A nanobody against a protein adenylyltransferase

The site on this protein adenylyltransferase from Pseudomonadota posed a mixed chemical problem. Its helical surface carried aromatic and aliphatic side chains alongside a histidine and a serine, with an acidic strand nearby, so a binder had to cover nonpolar surface while accommodating polar groups. All structures and binding outcomes described here were computed rather than measured, and should be read as predictions.

Target sequence: MGREIRSVDIAKGGTRFCTCGRIDAEAQKIFDALQKDHWLSGLNKERFCEKLAEYYCELNMIHPFREGNGRVQRIFFEHLALSAGYELDWENVSRDEWIQANIDGVNVNYGPMEKIFKRIVRPL

Starting nanobody: EVQLVESGGRLVRTGGSLRLSCAASGFTSSIGYFGWFRQAPGKEREVVAAIVNLLDTRWHADFVKGRFTISRDNAKNTVYLQMNSLKPEDTAVYYCAASRLASRLRSADYWGQGTQVTVSS

Modelled complex:
Amino acid sequence: MGREIRSVDIAKGGTRFCTCGRIDAEAQKIFDALQKDHWLSGLNKERFCEKLAEYYCELNMIHPFREGNGRVQRIFFEHLALSAGYELDWENVSRDEWIQANIDGVNVNYGPMEKIFKRIVRPL
Amino acid sequence: EVQLVESGGRLVRTGGSLRLSCAASGFTSSIGYFGWFRQAPGKEREVVAAIVNLLDTRWHADFVKGRFTISRDNAKNTVYLQMNSLKPEDTAVYYCAASRLASRLRSADYWGQGTQVTVSS
């Protein structure tokens, strides 16, 4: 229920995640920052990957989608990448590498996530 | 479930304009993006422009920036490609495509039949 509602809210351009009031407010700050950053458009690949990793990890720490495996969050960032002129090719990312990058991101070390994105982000 | 029908492709002179239409029907509420692709003889298919529904944003390839504009009429469930300042190198079959997932851009779920655009010198 809440996951479908969150996706619909994003699609309407008024970004809001409605799992609880305080989580919504923190997630909204991140979505507002992304929108002010023009959804990361206009960046070369290196800068895009750096910003993508930061936003991905910061949003993941809030857990706004509550689905446990991060699929909705990955879908969101896939659409963001498309909007910025990139696509994400997840084929070469192992489960262990992905899990470790997310753990490092919780500790505010975005380097492993950025390394993954540099490998999988491709210009359209 | 979703059907895409392109129209509007024809022969035009260099410097001319053309508007392509892509009428979508069926169950379109879960579509994450619409895109225009083109394929010239002997070349690989390439993405020209896209509308990203989730963010309500539009993207255009560098080789068409300033000349082509993607747009949508939600009431008619139709996506357009306005093509201005046409050049002979724009000659191609143009395809409308749609998908639920942006990660499937190269293998979009739904494709139209294509419409031929020919730009003469």

Numbering runs sequentially along each chain, without an antibody scheme. At the start, the nanobody's CDR2 lay against the target helix bearing Phe76, His79, Leu82 and Ser83, while CDR3 reached target Leu82, Glu87 and Leu124. Each variant was made from, and compared with, the best nanobody so far, called the working design.

1. The Leu101→Asp + Ala102→His + Leu105→Ser variant was predicted to be a far weaker binder than the start. Binder Leu105 had rested against target Leu82 and Leu124, while the other two residues only grazed the helix around target His79. The variant could not be placed reliably. Lost hydrophobic contact was a plausible cause, but no one mutation could be blamed.

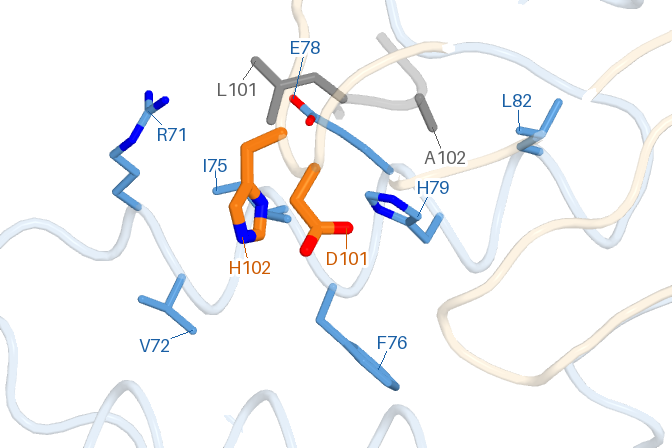
Ala102→His and Leu101→Asp are overlaid on the earlier pose near target Ile75, Glu78 and His79, with old side chains gray, new ones orange and target residues blue. Each close-up shows one of several predicted models, with close polar atoms joined by dashes; the discussion ignores those that don't recur across predictions.

2. With Leu55→Ile + Ser103→Thr + Leu105→Glu, the nanobody ranked far below the working design in predicted binding. Binder Leu55 had lain among target Trp39, Phe76 and Leu80, whereas Ser103 had no lasting partner. No dependable complex emerged, perhaps because one hydrophobic contact was reshaped while another, at binder position 105, received a charge.

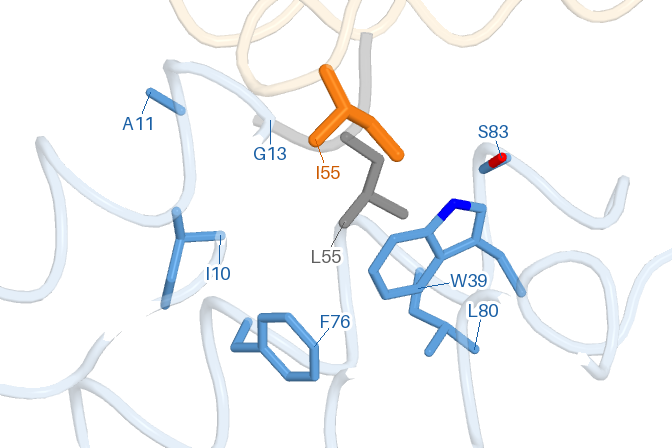
Leu55→Ile is overlaid on the earlier pose beside target Trp39, Phe76 and Leu80.

3. When Arg58→Thr was made, predicted binding went up, and this became the working design. The CDR2 arginine had made no persistent contact, and the threonine merely brushed target Ser83. So small a change in contacts did not explain the gain.

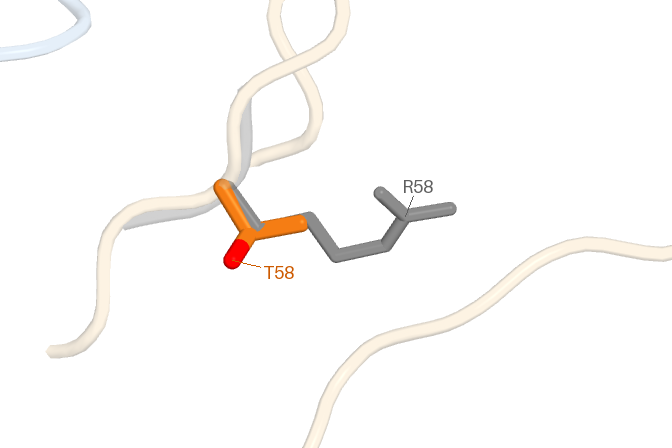
Arg58→Thr is shown with no target residue near enough to draw.

4. The computed effect of Leu54→Phe was to reduce binding sharply. This CDR2 leucine had fitted against target Ile10, Phe76 and His79, and the variant found no convincing orientation. Since phenylalanine is also hydrophobic, the likely difficulty was the size and shape of its rigid ring.

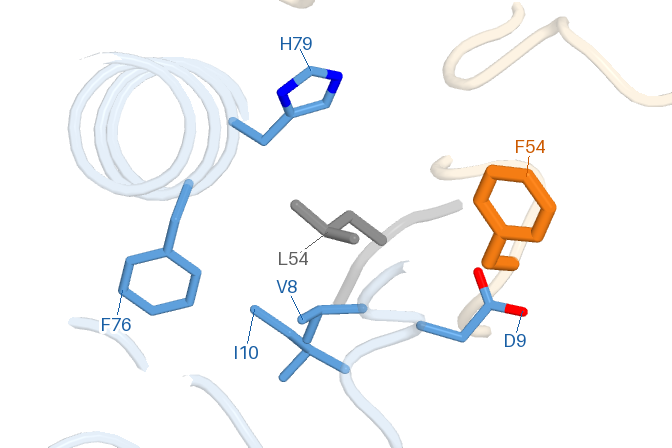
Leu54→Phe is superimposed on the earlier pose near target Ile10, Phe76 and His79.

5. In the modeled complex, Tyr33→Asp + Ser99→Val + Leu105→Phe bound more favorably than the working design, and all three mutations were carried forward. In CDR1, Asp33 kept the contact with target Leu82 and added a hydrogen bond to His79. In CDR3, Phe105 still covered target Leu82 and Leu124 and gained a backbone hydrogen bond to Glu87, while binder position 99 still had no steady partner. Binder Leu55 and Thr57 also settled against target Phe76 and Trp39, respectively. The credit could not be divided among the mutations.

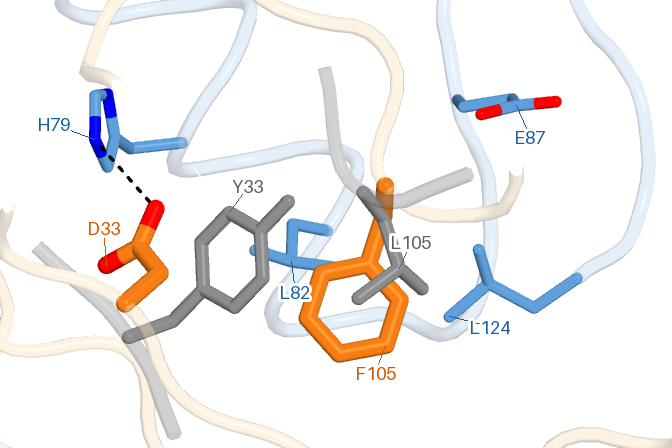
Leu105→Phe and Tyr33→Asp are shown with target His79, Leu82, Glu87 and Leu124.

6. Carrying Phe105→Glu, the nanobody was expected to bind far worse than the working design. The ring had covered target Leu82 and Leu124, and no reliable pose remained without it. A carboxylate probably suited neither those leucines nor the like charge of nearby target Glu87, consistent with the polar replacements in variants 1 and 2.

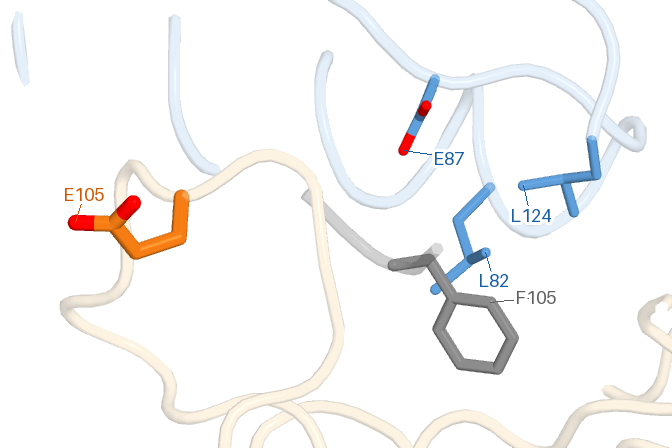
Phe105→Glu is overlaid on the earlier pose beside target Leu82, Glu87 and Leu124.

7. The Asn53→Ser variant was about equal to the working design in predicted binding and was not kept. The asparagine had no regular partner, and the serine only skimmed target Gly13, suggesting that this CDR2 position contributed little.

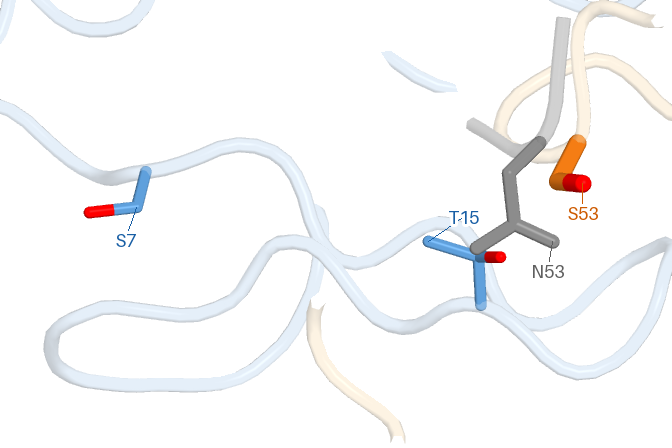
Asn53→Ser is shown with target Ser7 and Thr15.

8. With Val52→Lys, the nanobody fell far below the working design in computed binding. The CDR2 valine had nestled against target His79, Leu82 and Ser83, and the variant had no well-defined placement. A long, charged side chain was presumably hard both to fit and to desolvate there.

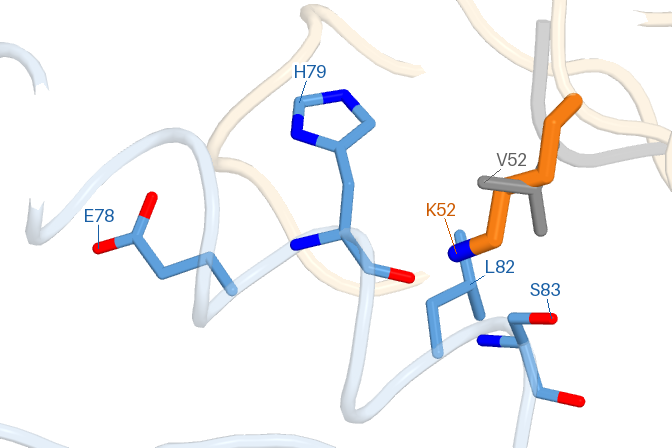
Val52→Lys is laid onto the earlier pose near target His79, Leu82 and Ser83.

9. When Asp33→Ser was introduced, predicted binding rose, giving a new working design. The serine gave up the hydrogen bond to target His79 and only grazed Leu82, and the nanobody shifted. Binder Leu101 gained a backbone hydrogen bond to target His79, and binder Arg104 a salt bridge to target Glu87, while binder Phe105 lost its contacts with target Glu87 and Leu124. The benefit seemed indirect, with the smaller, neutral residue letting CDR3 reseat itself.

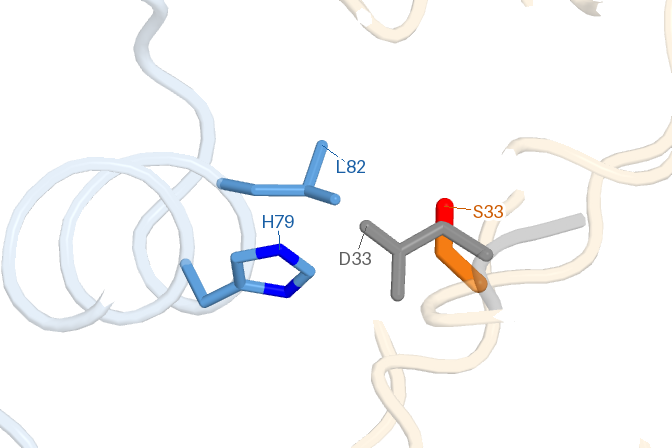
Asp33→Ser is shown beside target His79 and Leu82.

10. What Leu55→Arg did to modeled binding was reduce it greatly. The leucine had touched target Trp39, Phe76 and Leu80, but arginine retained only Trp39. The pose moved, and binder Thr57 lost its hold on target Trp39 and Ser83, although binder Phe105 recovered its backbone bond to target Glu87. This nonpolar patch apparently offered a poor home for a charge.

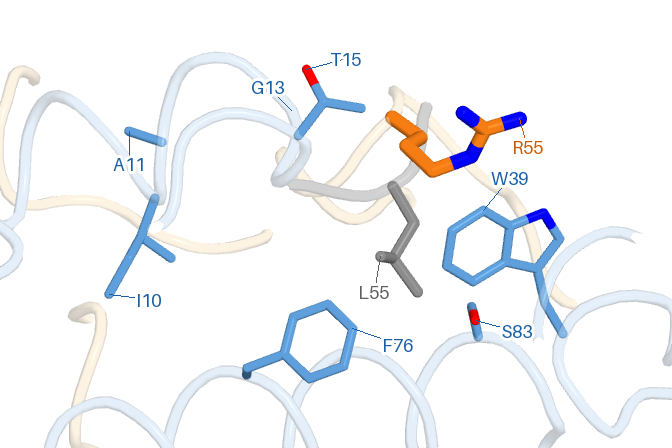
Leu55→Arg is shown with target Trp39, Phe76 and Ser83.

11. In the calculations, Asn53→Ser + Leu101→Val + Arg106→Trp bound far less favorably than the working design. Binder Leu101 had engaged target His79, and binder Arg106 had paired with target Glu87 while lying against Leu124 and hydrogen bonding to its backbone. No trustworthy pose was obtained. Because Asn53→Ser had been neutral earlier, suspicion fell on the two CDR3 mutations, which were not tested separately.

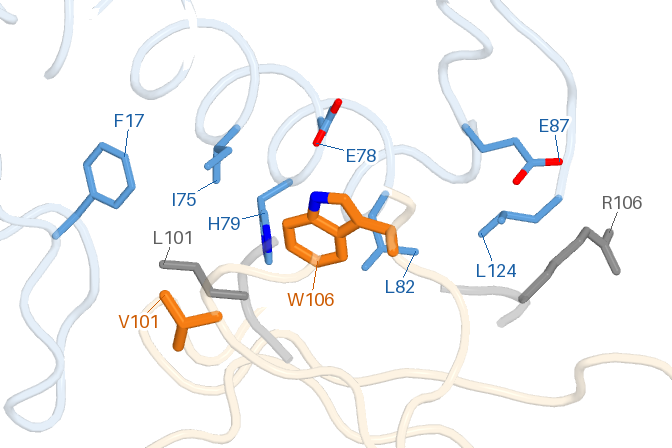
Arg106→Trp and Leu101→Val are overlaid on the earlier pose near target His79, Glu87 and Leu124.

12. Carrying Arg104→Gly, the nanobody was predicted to bind much worse. The salt bridge from this position to target Glu87 disappeared, the pose shifted, and binder Arg106 let go of target Leu124. Both the missing charge and glycine's flexibility may have loosened CDR3.

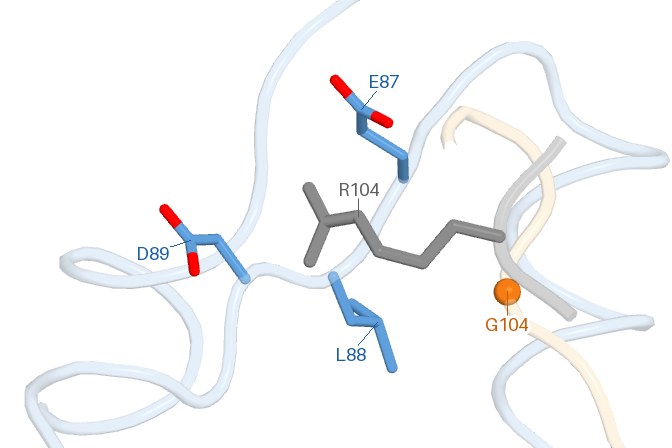
Arg104→Gly is shown with target Glu87, Leu88 and Asp89.

13. The Val52→Trp variant was computed to be a far weaker binder. The indole kept target His79 but exchanged Leu82 and Ser83 for Phe76 and Leu80. In the shifted complex, binder Ser33 and Trp59 gained contacts, but binder Leu54 and Leu101 lost their packing against target His79, and binder Leu55 left target Leu80. The bulky ring appeared to displace its neighbors.

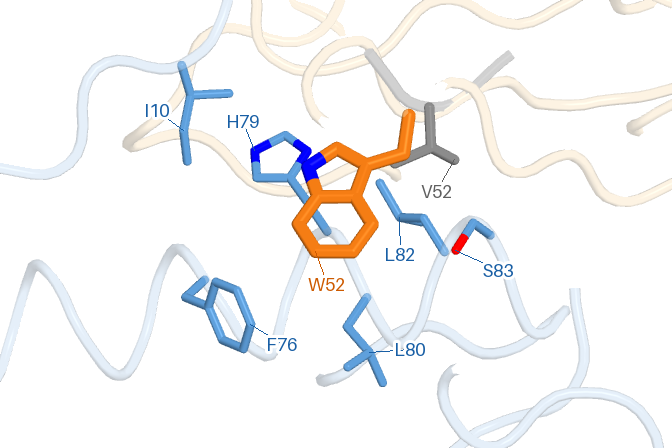
Val52→Trp is shown among target Phe76, His79, Leu80, Leu82 and Ser83.

14. With Leu101→Ile, the nanobody ranked alongside the working design in predicted binding, and leucine stayed. Both isomers leaned on target His79 and made the same backbone hydrogen bond to it, which probably explained the tie.

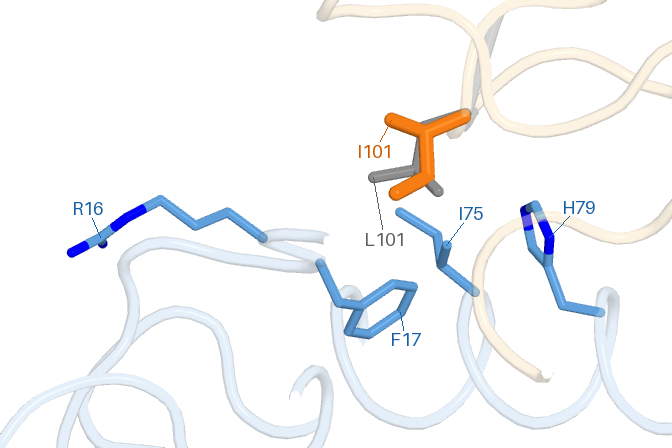
Leu101→Ile is shown near target Phe17, Ile75 and His79.

15. When Asp56→Glu was made, modeled binding stayed about level, and the mutation was not adopted. The aspartate had no stable contact, while the longer glutamate reached target Lys12. It formed no salt bridge there, and the added touch seemed to be worth little.

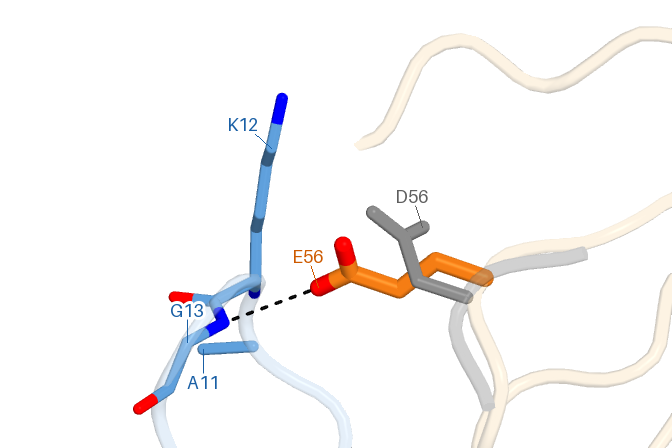
Asp56→Glu is shown with target Ala11, Lys12 and Gly13.

16. The predicted effect of Leu54→Ser was to reduce binding. Serine traded the leucine's packing against target Phe17, Phe76 and His79 for a hydrogen bond to His79, which apparently did not repay the lost nonpolar contact. Together with variant 4, this suggested a preference for a medium-sized hydrophobic side chain.

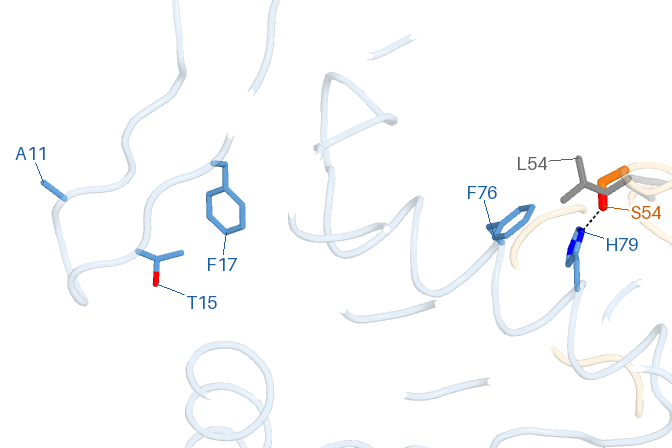
Leu54→Ser is shown beside target Phe17, Phe76 and His79.

17. In the models, Leu54→His + Trp59→Leu + Arg106→Tyr bound far less favorably than the working design. The mutations removed the leucine against target Phe17, Phe76 and His79, the indole over target Gly85 and Leu124, and a salt bridge to target Glu87. With no credible pose and three sites altered, their separate costs remained unknown.

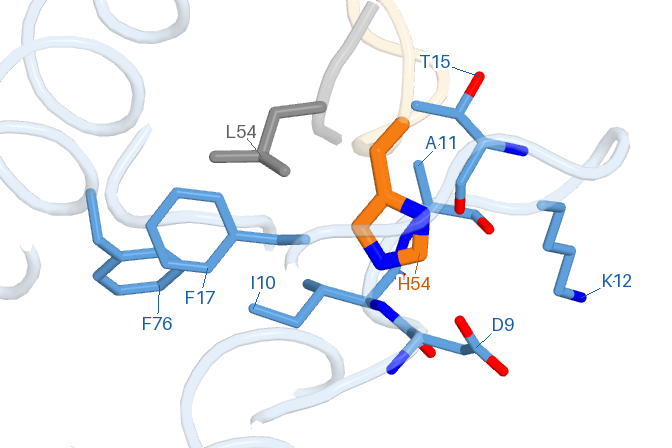
Leu54→His is superimposed on the earlier pose near target Ile10, Phe17 and Phe76.

The best design overall was variant 9, which differed from the start by Tyr33→Ser + Arg58→Thr + Ser99→Val + Leu105→Phe. It was predicted to bind far better than the start, and its interface was modeled with confidence.

Final nanobody: EVQLVESGGRLVRTGGSLRLSCAASGFTSSIGSFGWFRQAPGKEREVVAAIVNLLDTTWHADFVKGRFTISRDNAKNTVYLQMNSLKPEDTAVYYCAAVRLASRFRSADYWGQGTQVTVSS

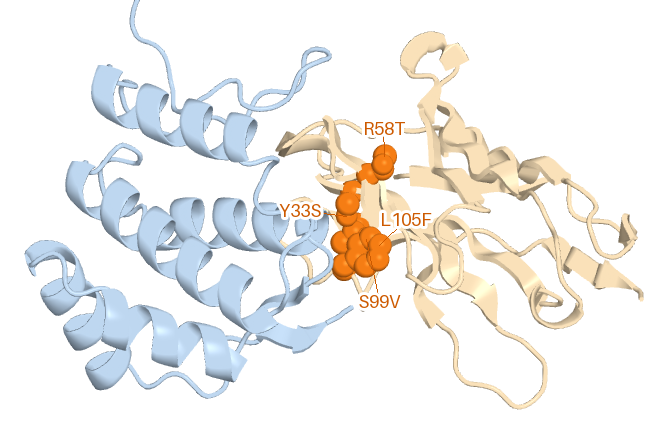
The whole final complex is shown with the target pale blue, the binder pale orange and the side chains that differ from the start as orange spheres.

The predictions favored a binder that met the target helix with compact hydrophobic side chains from CDR2: Val52 against target His79, Leu82 and Ser83, Leu54 against target Phe17, Phe76 and His79, and Leu55 against target Trp39, Phe76 and Leu80. Binder Thr57 added a hydrogen bond to target Ser83, and binder Trp59 covered target Gly85 and Leu124, though neither was tested alone.

In CDR3, the models favored leucine or isoleucine at 101 beside target His79, a hydrophobic residue such as phenylalanine at 105 over target Leu82, and arginines at 104 and 106 paired with target Glu87, the evidence being more direct for 104. In CDR1, serine was preferred to aspartate at 33. The changes to avoid, on these predictions, were charge at binder positions 52, 55 or 105, aromatic bulk at 52 or 54, a small polar residue at 54, and removal of the arginines facing the acidic strand.